Designing a minibinder against a DNA repair methyltransferase

The target is methylated-DNA--[protein]-cysteine S-methyltransferase from Alphaproteobacteria, or possibly one domain of it. The binding site spans helices and loops, with a hydrophobic patch bordered by positively charged side chains.

Target sequence: MEKRDTIIFETVLGNIKVFSIKEVIVLIKFTNKKIINSNSEILNKSKHQIKEYLSGNRNAFNIDIKLDGTKFQKRVWKQLSLIPYGKTISYLALSNILRTSPRAIGNACAKNSLLIIIPCHRVISVKGKLTGFSAIGGIKTKEKLLQIEATKI

Starting binder, 89 residues: PPDFSGRKMTREEALEYFKELLKEFGAKNLDELMAARQEILDAYKSQGEDYKSEAVAEFFFAVLIIGVALGLVSEKKAAEMAEEVVKNN

A model of the two together, with the target as the first chain:
């Protein structure tokens, strides 16, 4: 069994958990769990970059990640990663380009295990309405992430 | 061309590759790039590139996603272009 490490740290949006296996990040999510410190280099690098992003001082991540999901989920997540910082695309447009349904896109977004880094918050409804965000805090968290990105690039 | 199946491409890398494709094929925008799609495929084949048709299609879908997000092509037009990519494979 390879090395597993966890960090949980406080942010303006609440506590964030980052989990690694073999020095590769496999999970980022909001959590109500208590703070956990770590000596892991990759976890502390991730914490640093996430805090810079949340403060508006970072628009891209340099972190080794591993996608864990179905072939379809990975396909969607890889394409989401190409949506530029501060930009959005609708569920409908994304589903039409990728030759699937808006519901299938929404389900893949809901299963995103690398929140923030895989930018599912950049996918919105056709009318610009913020829907379908499954992280703790829901639509408010999605709105705050988009507000952070809208301030500056 | 970037390998979307095996490597993460940064936003800057995608934009630079997009610009180089426009220069290489004389295209001024996304419409012209998509119209030159067959020429792009033929150029890769003539250089001995062993890309599967699926990987090439995913590349063009990525270009369309970036184009829509940057406001370079409408959502409706991008959907039409994506359909043409599949239809002509």
């Amino acid at each position: 069994m390879e090395k597993r490490d966890t960090i949980i740290f406080e942010t303006v949006l609440g506590n964030i958990k980052v989990f690694s296996i073999k020095e590769v990040i496999v999970l980022i999510k909001f959590t109500n769990k208590k703070i956990i410190n770590s000596n892991s280099e990759i976890l502390n690098k991730s914490k640093h970059q996430i805090k810079e992003y949340l403060s508006g001082n970072r628009n891209a991540f340099n972190i080794d990640i591993k996608l864990d999901g179905t072939k379809f989920q990975k396909r969607v997540w890889k394409q989401l990663s190409l949506i530029p910082y501060g930009k959005t695309i609708s569920y409908l447009a994304l589903s039409n380009i990728l030759r699937t349904s808006p519901r299938a896109i929404g389900n893949a977004c809901a299963k995103n295990s690398l929140l923030i880094i895989i930018p599912c918050h950049r996918v919105i409804s056709v009318k610009g309405k913020l829907t379908g965000f499954s992280a703790i805090g829901g639509i408010k968290t999605k709105e705050k992430l988009l507000q952070i990105e809208a301030t500056k690039i | 061309p970037p390998d979307f199946s095996g490597r993460k491409m940064t936003r800057e890398e995608a934009l630079e590759y997009f610009k180089e494709l426009l220069k290489e094929f004389g295209a001024k925008n996304l419409d012209e790039l998509m119209a030159a799609r067959q020429e792009i495929l033929d150029a890769y084949k003539s250089q001995g590139e062993d890309y599967k048709s699926e990987a090439v299609a995913e590349f063009f879908f990525a270009v369309l996603i970036i184009g829509v997000a940057l406001g370079l092509v409408s959502e409706k037009k991008a959907a039409e272009m994506a359909e043409e990519v599949v239809k002509n494979n």

Target Leu82, Pro84, Ile89, Leu94, Ile97 and Leu98 form the patch, with Lys71, Arg75, Lys78 and Arg99 around it. The binder meets it mainly through helices 3 and 4. All structures and effects on binding here are computational judgments, not measurements. Each variant is made from, and compared with, the best design so far.

1. Problem: A78K/E83P alters binder helix 4, where Ala78 rests on target Ile97 and Glu83 grazes target Arg99. Would it be worth keeping? Solution: No, predicted binding declines sharply, and no reliable bound structure emerges. Lysine may crowd a hydrophobic contact and proline may break the helix, but their effects cannot be separated.

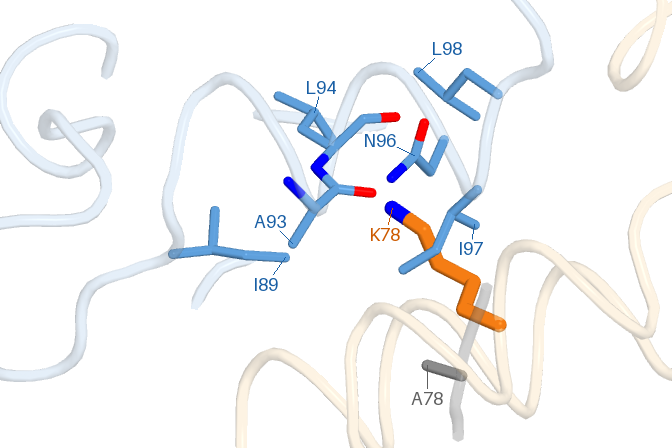
A78K is shown with target Ile97 and its neighbors, with the old side chain gray, the new one orange and target residues blue. Dashes in these pictures mark polar contacts in a single prediction; a bond that most other predictions lack is treated as absent in the text.

2. Problem: E58R/F61I alters binder helix 3. Glu58 forms a salt bridge with target Arg75 and hydrogen bonds with target Gln79, while Phe61 lies against target Ile97, Leu98 and Arg99. What is the expected effect? Solution: Binding is expected to diminish greatly, and the binder cannot be placed with confidence. Arginine probably turns attraction to target Arg75 into repulsion, and isoleucine may cover less of the patch than the aromatic ring.

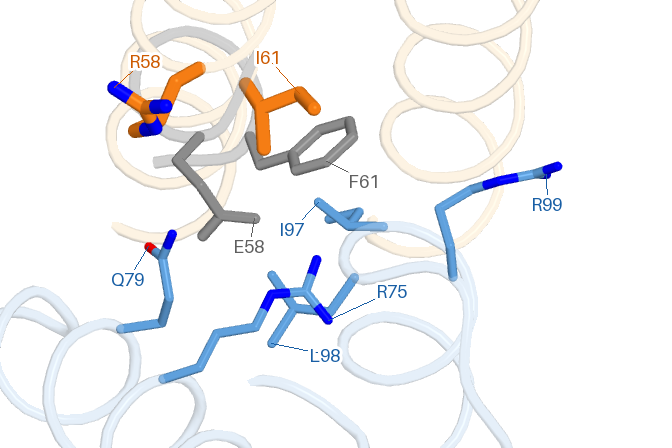
E58R/F61I is shown with target Arg75, Gln79, Ile97, Leu98 and Arg99.

3. Problem: F61W/E75N replaces the same binder phenylalanine along with Glu75 in helix 4, which hydrogen bonds to target Ser90 and touches target Ala93. Does it make the binder stickier? Solution: No, it is predicted to be far less sticky, with no dependable binding arrangement. Tryptophan may be too bulky, or the shorter asparagine may fail to reach target Ser90.

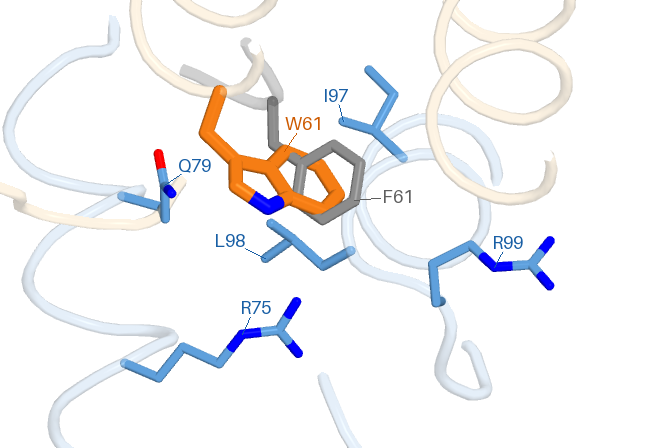
F61W is shown with target Arg75, Gln79, Ile97, Leu98 and Arg99.

4. Problem: F4Q/I66G replaces two binder residues that touch target Leu82, Phe4 in a loop and Ile66 in helix 3. What does it do to binding? Solution: It weakens predicted binding. Neither new residue keeps a steady contact and the binder shifts, so that its Ile65 reaches target Ile89 while its Phe61 leaves target Arg99. Lost hydrophobic cover over target Leu82 is a plausible cause.

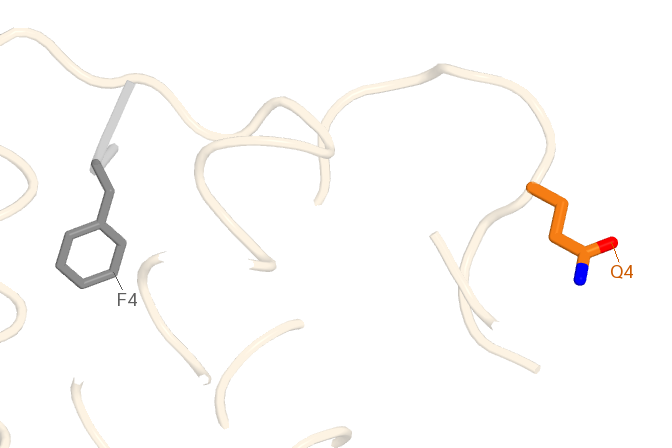
F4Q is shown with no target residue close enough to draw.

5. Problem: R11I/F60E changes binder Arg11 in helix 1, which brushes target Pro84, and Phe60 in helix 3, which has no steady target contact. Is binding stronger or weaker? Solution: Stronger, as predicted, and this variant replaces the start as the best design so far. Neither new residue holds onto the target, but binder Leu15 now meets target Leu82. Removing a positive charge and adding a negative one may suit this positively charged site, although neither substitution is tested alone.

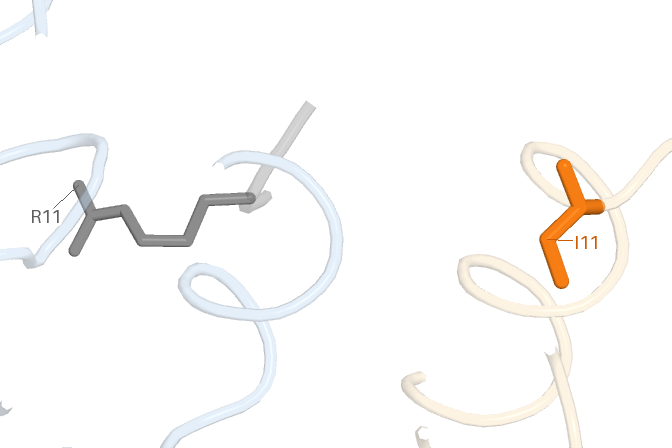
R11I is shown with no target residue close enough to draw.

6. Problem: I66P/E75R changes binder Ile66, which leans on target Leu82, and binder Glu75, the hydrogen-bond partner of target Ser90. Would it be worth adopting? Solution: No, computed binding declines steeply, leaving no trustworthy model of the complex. Proline, lacking a backbone hydrogen-bond donor, probably distorts helix 3, and arginine cannot accept a hydrogen bond as glutamate's side chain does.

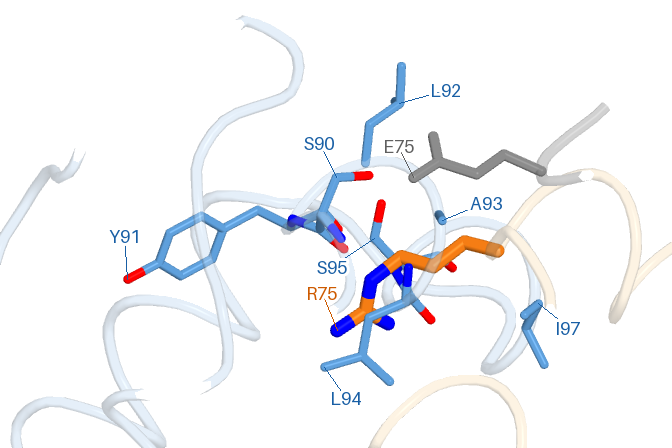
E75R is shown with target Ser90, Ala93 and their neighbors.

7. Problem: I40V/Y51L changes binder Ile40 in helix 2 and Tyr51 in a loop, neither in steady contact with the target. What effect should be expected? Solution: It is expected to enhance binding, and both substitutions are carried forward. The smaller side chains make no steady target contact either, so contacts do not explain the gain.

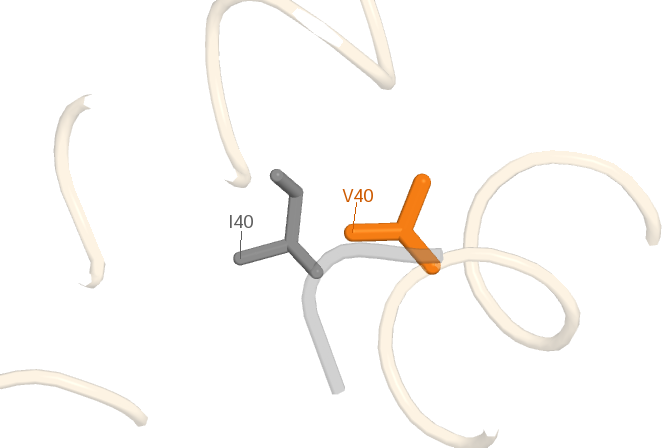
I40V is shown with no target residue close enough to draw.

8. Problem: E75K/E83D alters binder helix 4, where Glu75 meets target Ser90 and Ala93, and Glu83 only skims target Arg99. Is this variant stickier? Solution: No, it is modelled as less sticky. Binder Lys75 still touches target Ala93 but loses the hydrogen bond, and binder Ile65 loses target Ile89. Salt bridges form from binder Asp83 to target Arg99 and from binder Glu12 to target Lys78, yet they apparently cannot offset those losses.

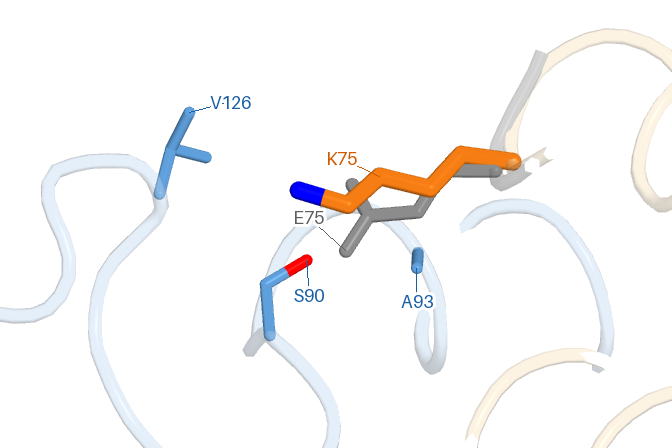
E75K is shown with target Ser90, Ala93 and Val126.

9. Problem: I65R changes binder Ile65 in helix 3, which sits among target Gln79, Ile89, Leu94, Ile97 and Leu98. What happens to binding? Solution: Predicted binding weakens drastically, and the binder has no convincing placement. This lone substitution isolates position 65, where the likely cost is forcing a long, charged side chain into the hydrophobic center of the site.

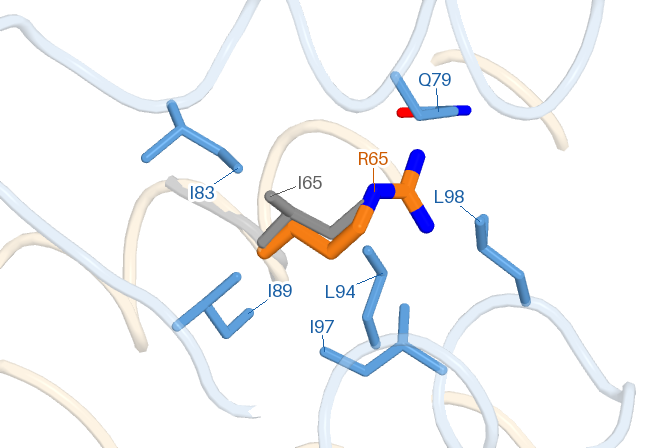
I65R is shown with target Gln79, Ile83, Ile89, Leu94, Ile97 and Leu98.

10. Problem: V68I/A79G changes binder Val68 in helix 3, which touches target Ile89, and binder Ala79 in helix 4, which touches target Asn96. Which word fits its binding, stronger or weaker? Solution: Weaker, by prediction. Binder Ile68 reaches both target Ile89 and Ile97, and binder Ala69 gains target Pro84. However, Gly79 makes no steady contact, binder Leu64 and Ala78 lose target Ile97, and binder Leu70 loses target Lys87. The extra bulk may displace neighbors, or glycine may loosen helix 4.

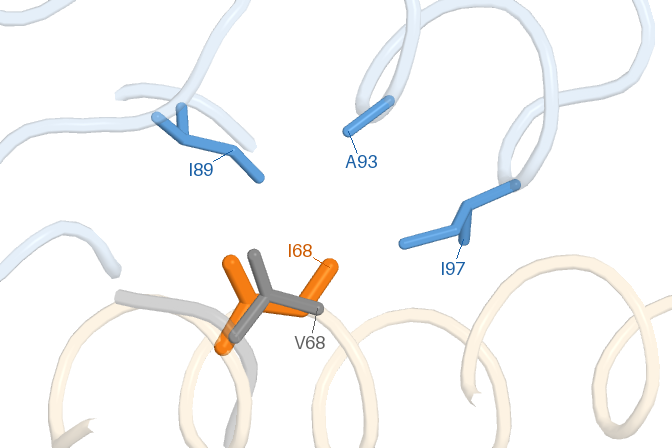
V68I is shown with target Ile89, Ala93 and Ile97.

11. Problem: L15D changes binder Leu15 in helix 1, which lies against target Leu82. Would it be worth keeping? Solution: Not especially; predicted binding barely changes, and it is not kept. Aspartate still touches target Leu82, which suggests that this contact gains little from being hydrophobic.

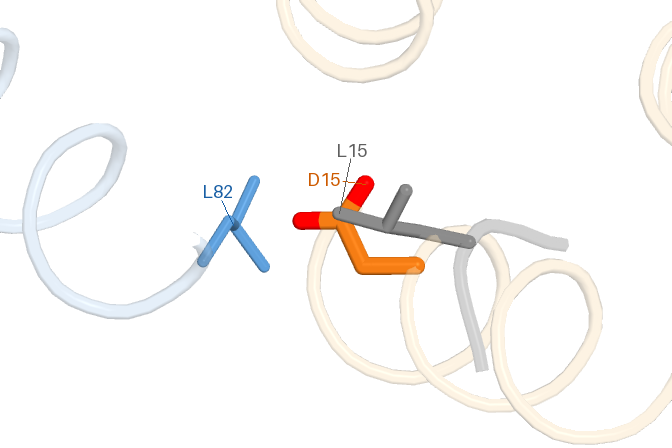
L15D is shown with target Leu82.

12. Problem: A62G changes binder Ala62 in helix 3, in light contact with target Gln79 and Leu82. In short, what is its expected effect? Solution: It is expected to have essentially none, and is set aside. Glycine keeps the same faint contacts, and binder Glu12 gains a salt bridge with target Lys78. The alanine methyl group seems to contribute little.

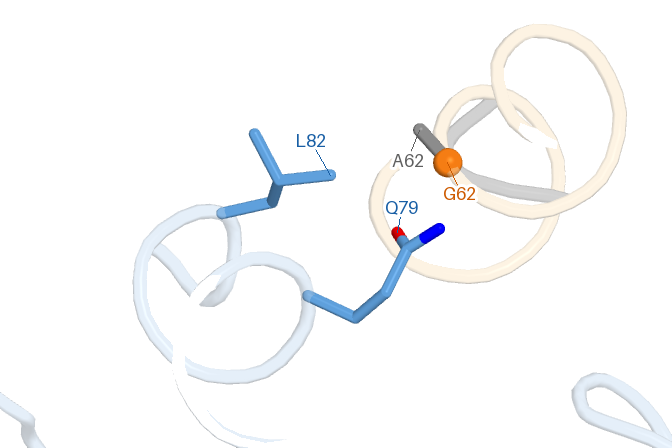
A62G is shown with target Gln79 and Leu82.

13. Problem: L15G removes the side chain of binder Leu15, which rests on target Leu82. Does it make the binder stickier? Solution: Yes, it is predicted to be stickier, and it becomes the best design so far. Gly15 hardly reaches target Leu82, but binder Ile11 now meets target Lys78 and Leu82, and binder Glu12 meets target Lys78. Since aspartate here makes no difference, the benefit may come from freeing space for helix 1 to settle against the target.

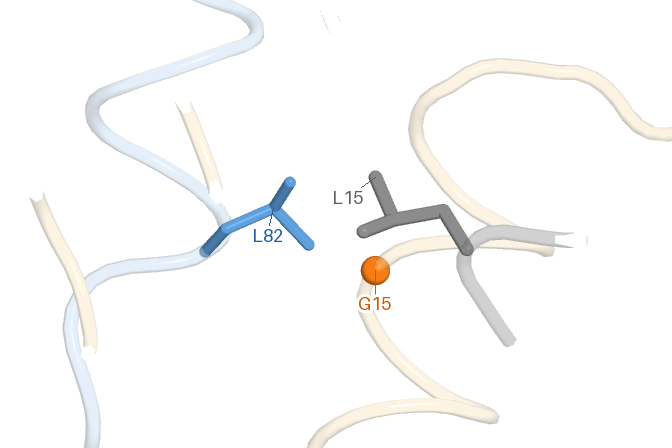
L15G is shown with target Leu82.

14. Problem: I11S/A55K changes binder Ile11, now against target Lys78 and Leu82, and binder Ala55 in helix 3, which has no steady target contact. What does it do to binding? Solution: Nothing notable; computed binding holds steady, and the variant is not kept. Ser11 only grazes target Leu82, Lys55 makes no steady contact, and binder Glu12 forms a salt bridge with target Lys78. That bridge may compensate for the lost packing.

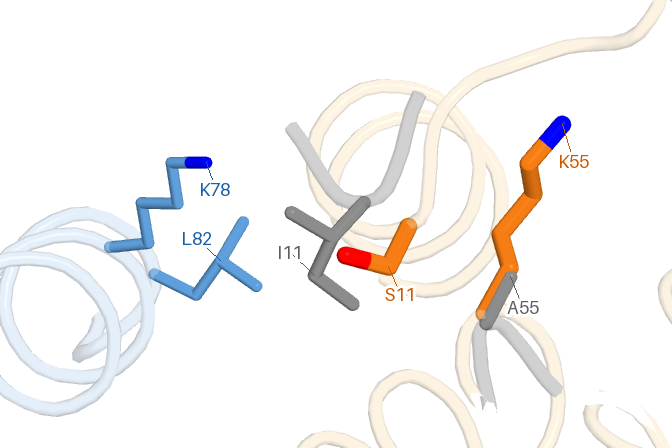
I11S/A55K is shown with target Lys78 and Leu82.

15. Problem: I11S/A43Y pairs the same substitution of binder Ile11 with one at Ala43 in helix 2, which lacks steady target contact. Is binding stronger or weaker? Solution: Neither; it is predicted to be about equal, so the best design so far stands. Tyr43 finds no steady partner, Ser11 skims target Leu82, and binder Glu12 again pairs with target Lys78. The repeat suggests that position 11 need not be hydrophobic.

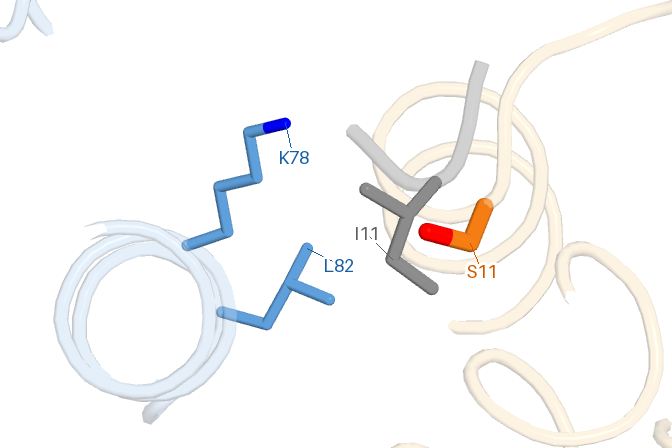
I11S is shown with target Lys78 and Leu82.

16. Problem: A62S/S74P changes binder Ala62, lightly touching target Gln79 and Leu82, and binder Ser74, a loop residue without steady target contact. Would it be worth adopting? Solution: Not especially; modelled binding barely changes, and it is left out. Contacts at both positions stay as they were. Position 62 seems to accept various small residues, and proline is probably easier to accommodate in this loop than within a helix.

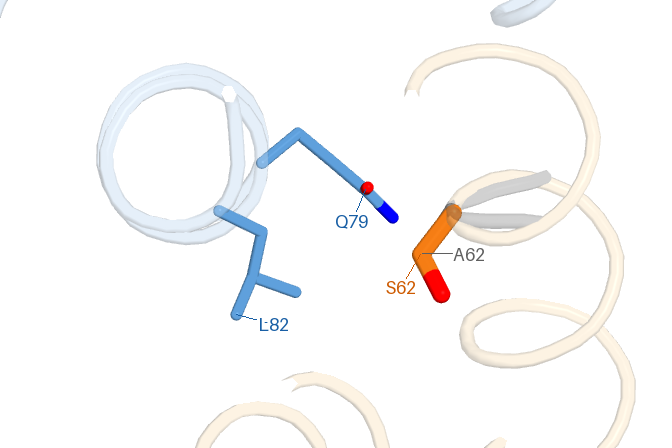
A62S is shown with target Gln79 and Leu82.

The best design overall is variant 13, which carries R11I/L15G/I40V/Y51L/F60E. It is predicted to bind far better than the start, with a confidently modelled interface.

Final sequence: PPDFSGRKMTIEEAGEYFKELLKEFGAKNLDELMAARQEVLDAYKSQGEDLKSEAVAEFEFAVLIIGVALGLVSEKKAAEMAEEVVKNN

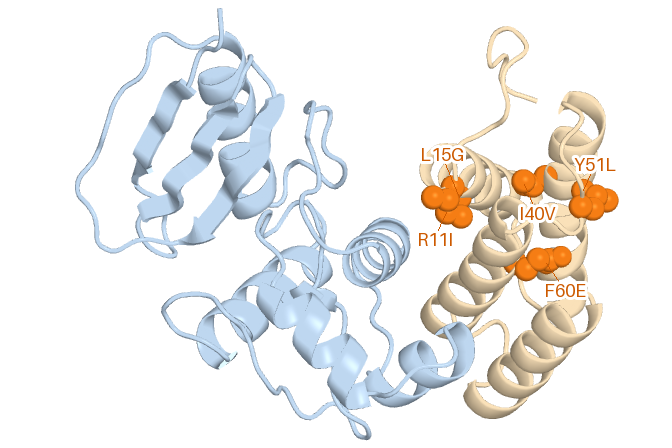
The final complex is shown with the target pale blue, the binder pale orange and the side chains that differ from the start as orange spheres.

The predictions favor a hydrophobic face on binder helix 3. Ile65 sits at its center and has the clearest individual evidence. Around it, binder Phe61 and Leu64 cover target Ile97, binder Val68 meets target Ile89, and binder Ile66 and Leu70 cover target Pro84, with Ile66 also reaching target Leu82. On helix 4, the small Ala78 and Ala82 fit against target Ile97.

At the rim, the predictions favor acidic side chains: binder Glu58 for target Arg75 and Gln79, and binder Glu75 for target Ser90. Every variant replacing either fares worse, though each carries a second substitution. Binder Glu54 and Glu83 add salt bridges to target Lys71 and Arg99, respectively. Glycine is the best residue tried at binder position 15, while positions 11 and 62 tolerate some variety.

The predictions argue against positive charge in the hydrophobic center or in place of Glu58 or Glu75, proline within the contacting helices, and resizing the side chains that already fit the middle of the patch. The favored substitutions all leave that core intact and lie at its edge or away from the target.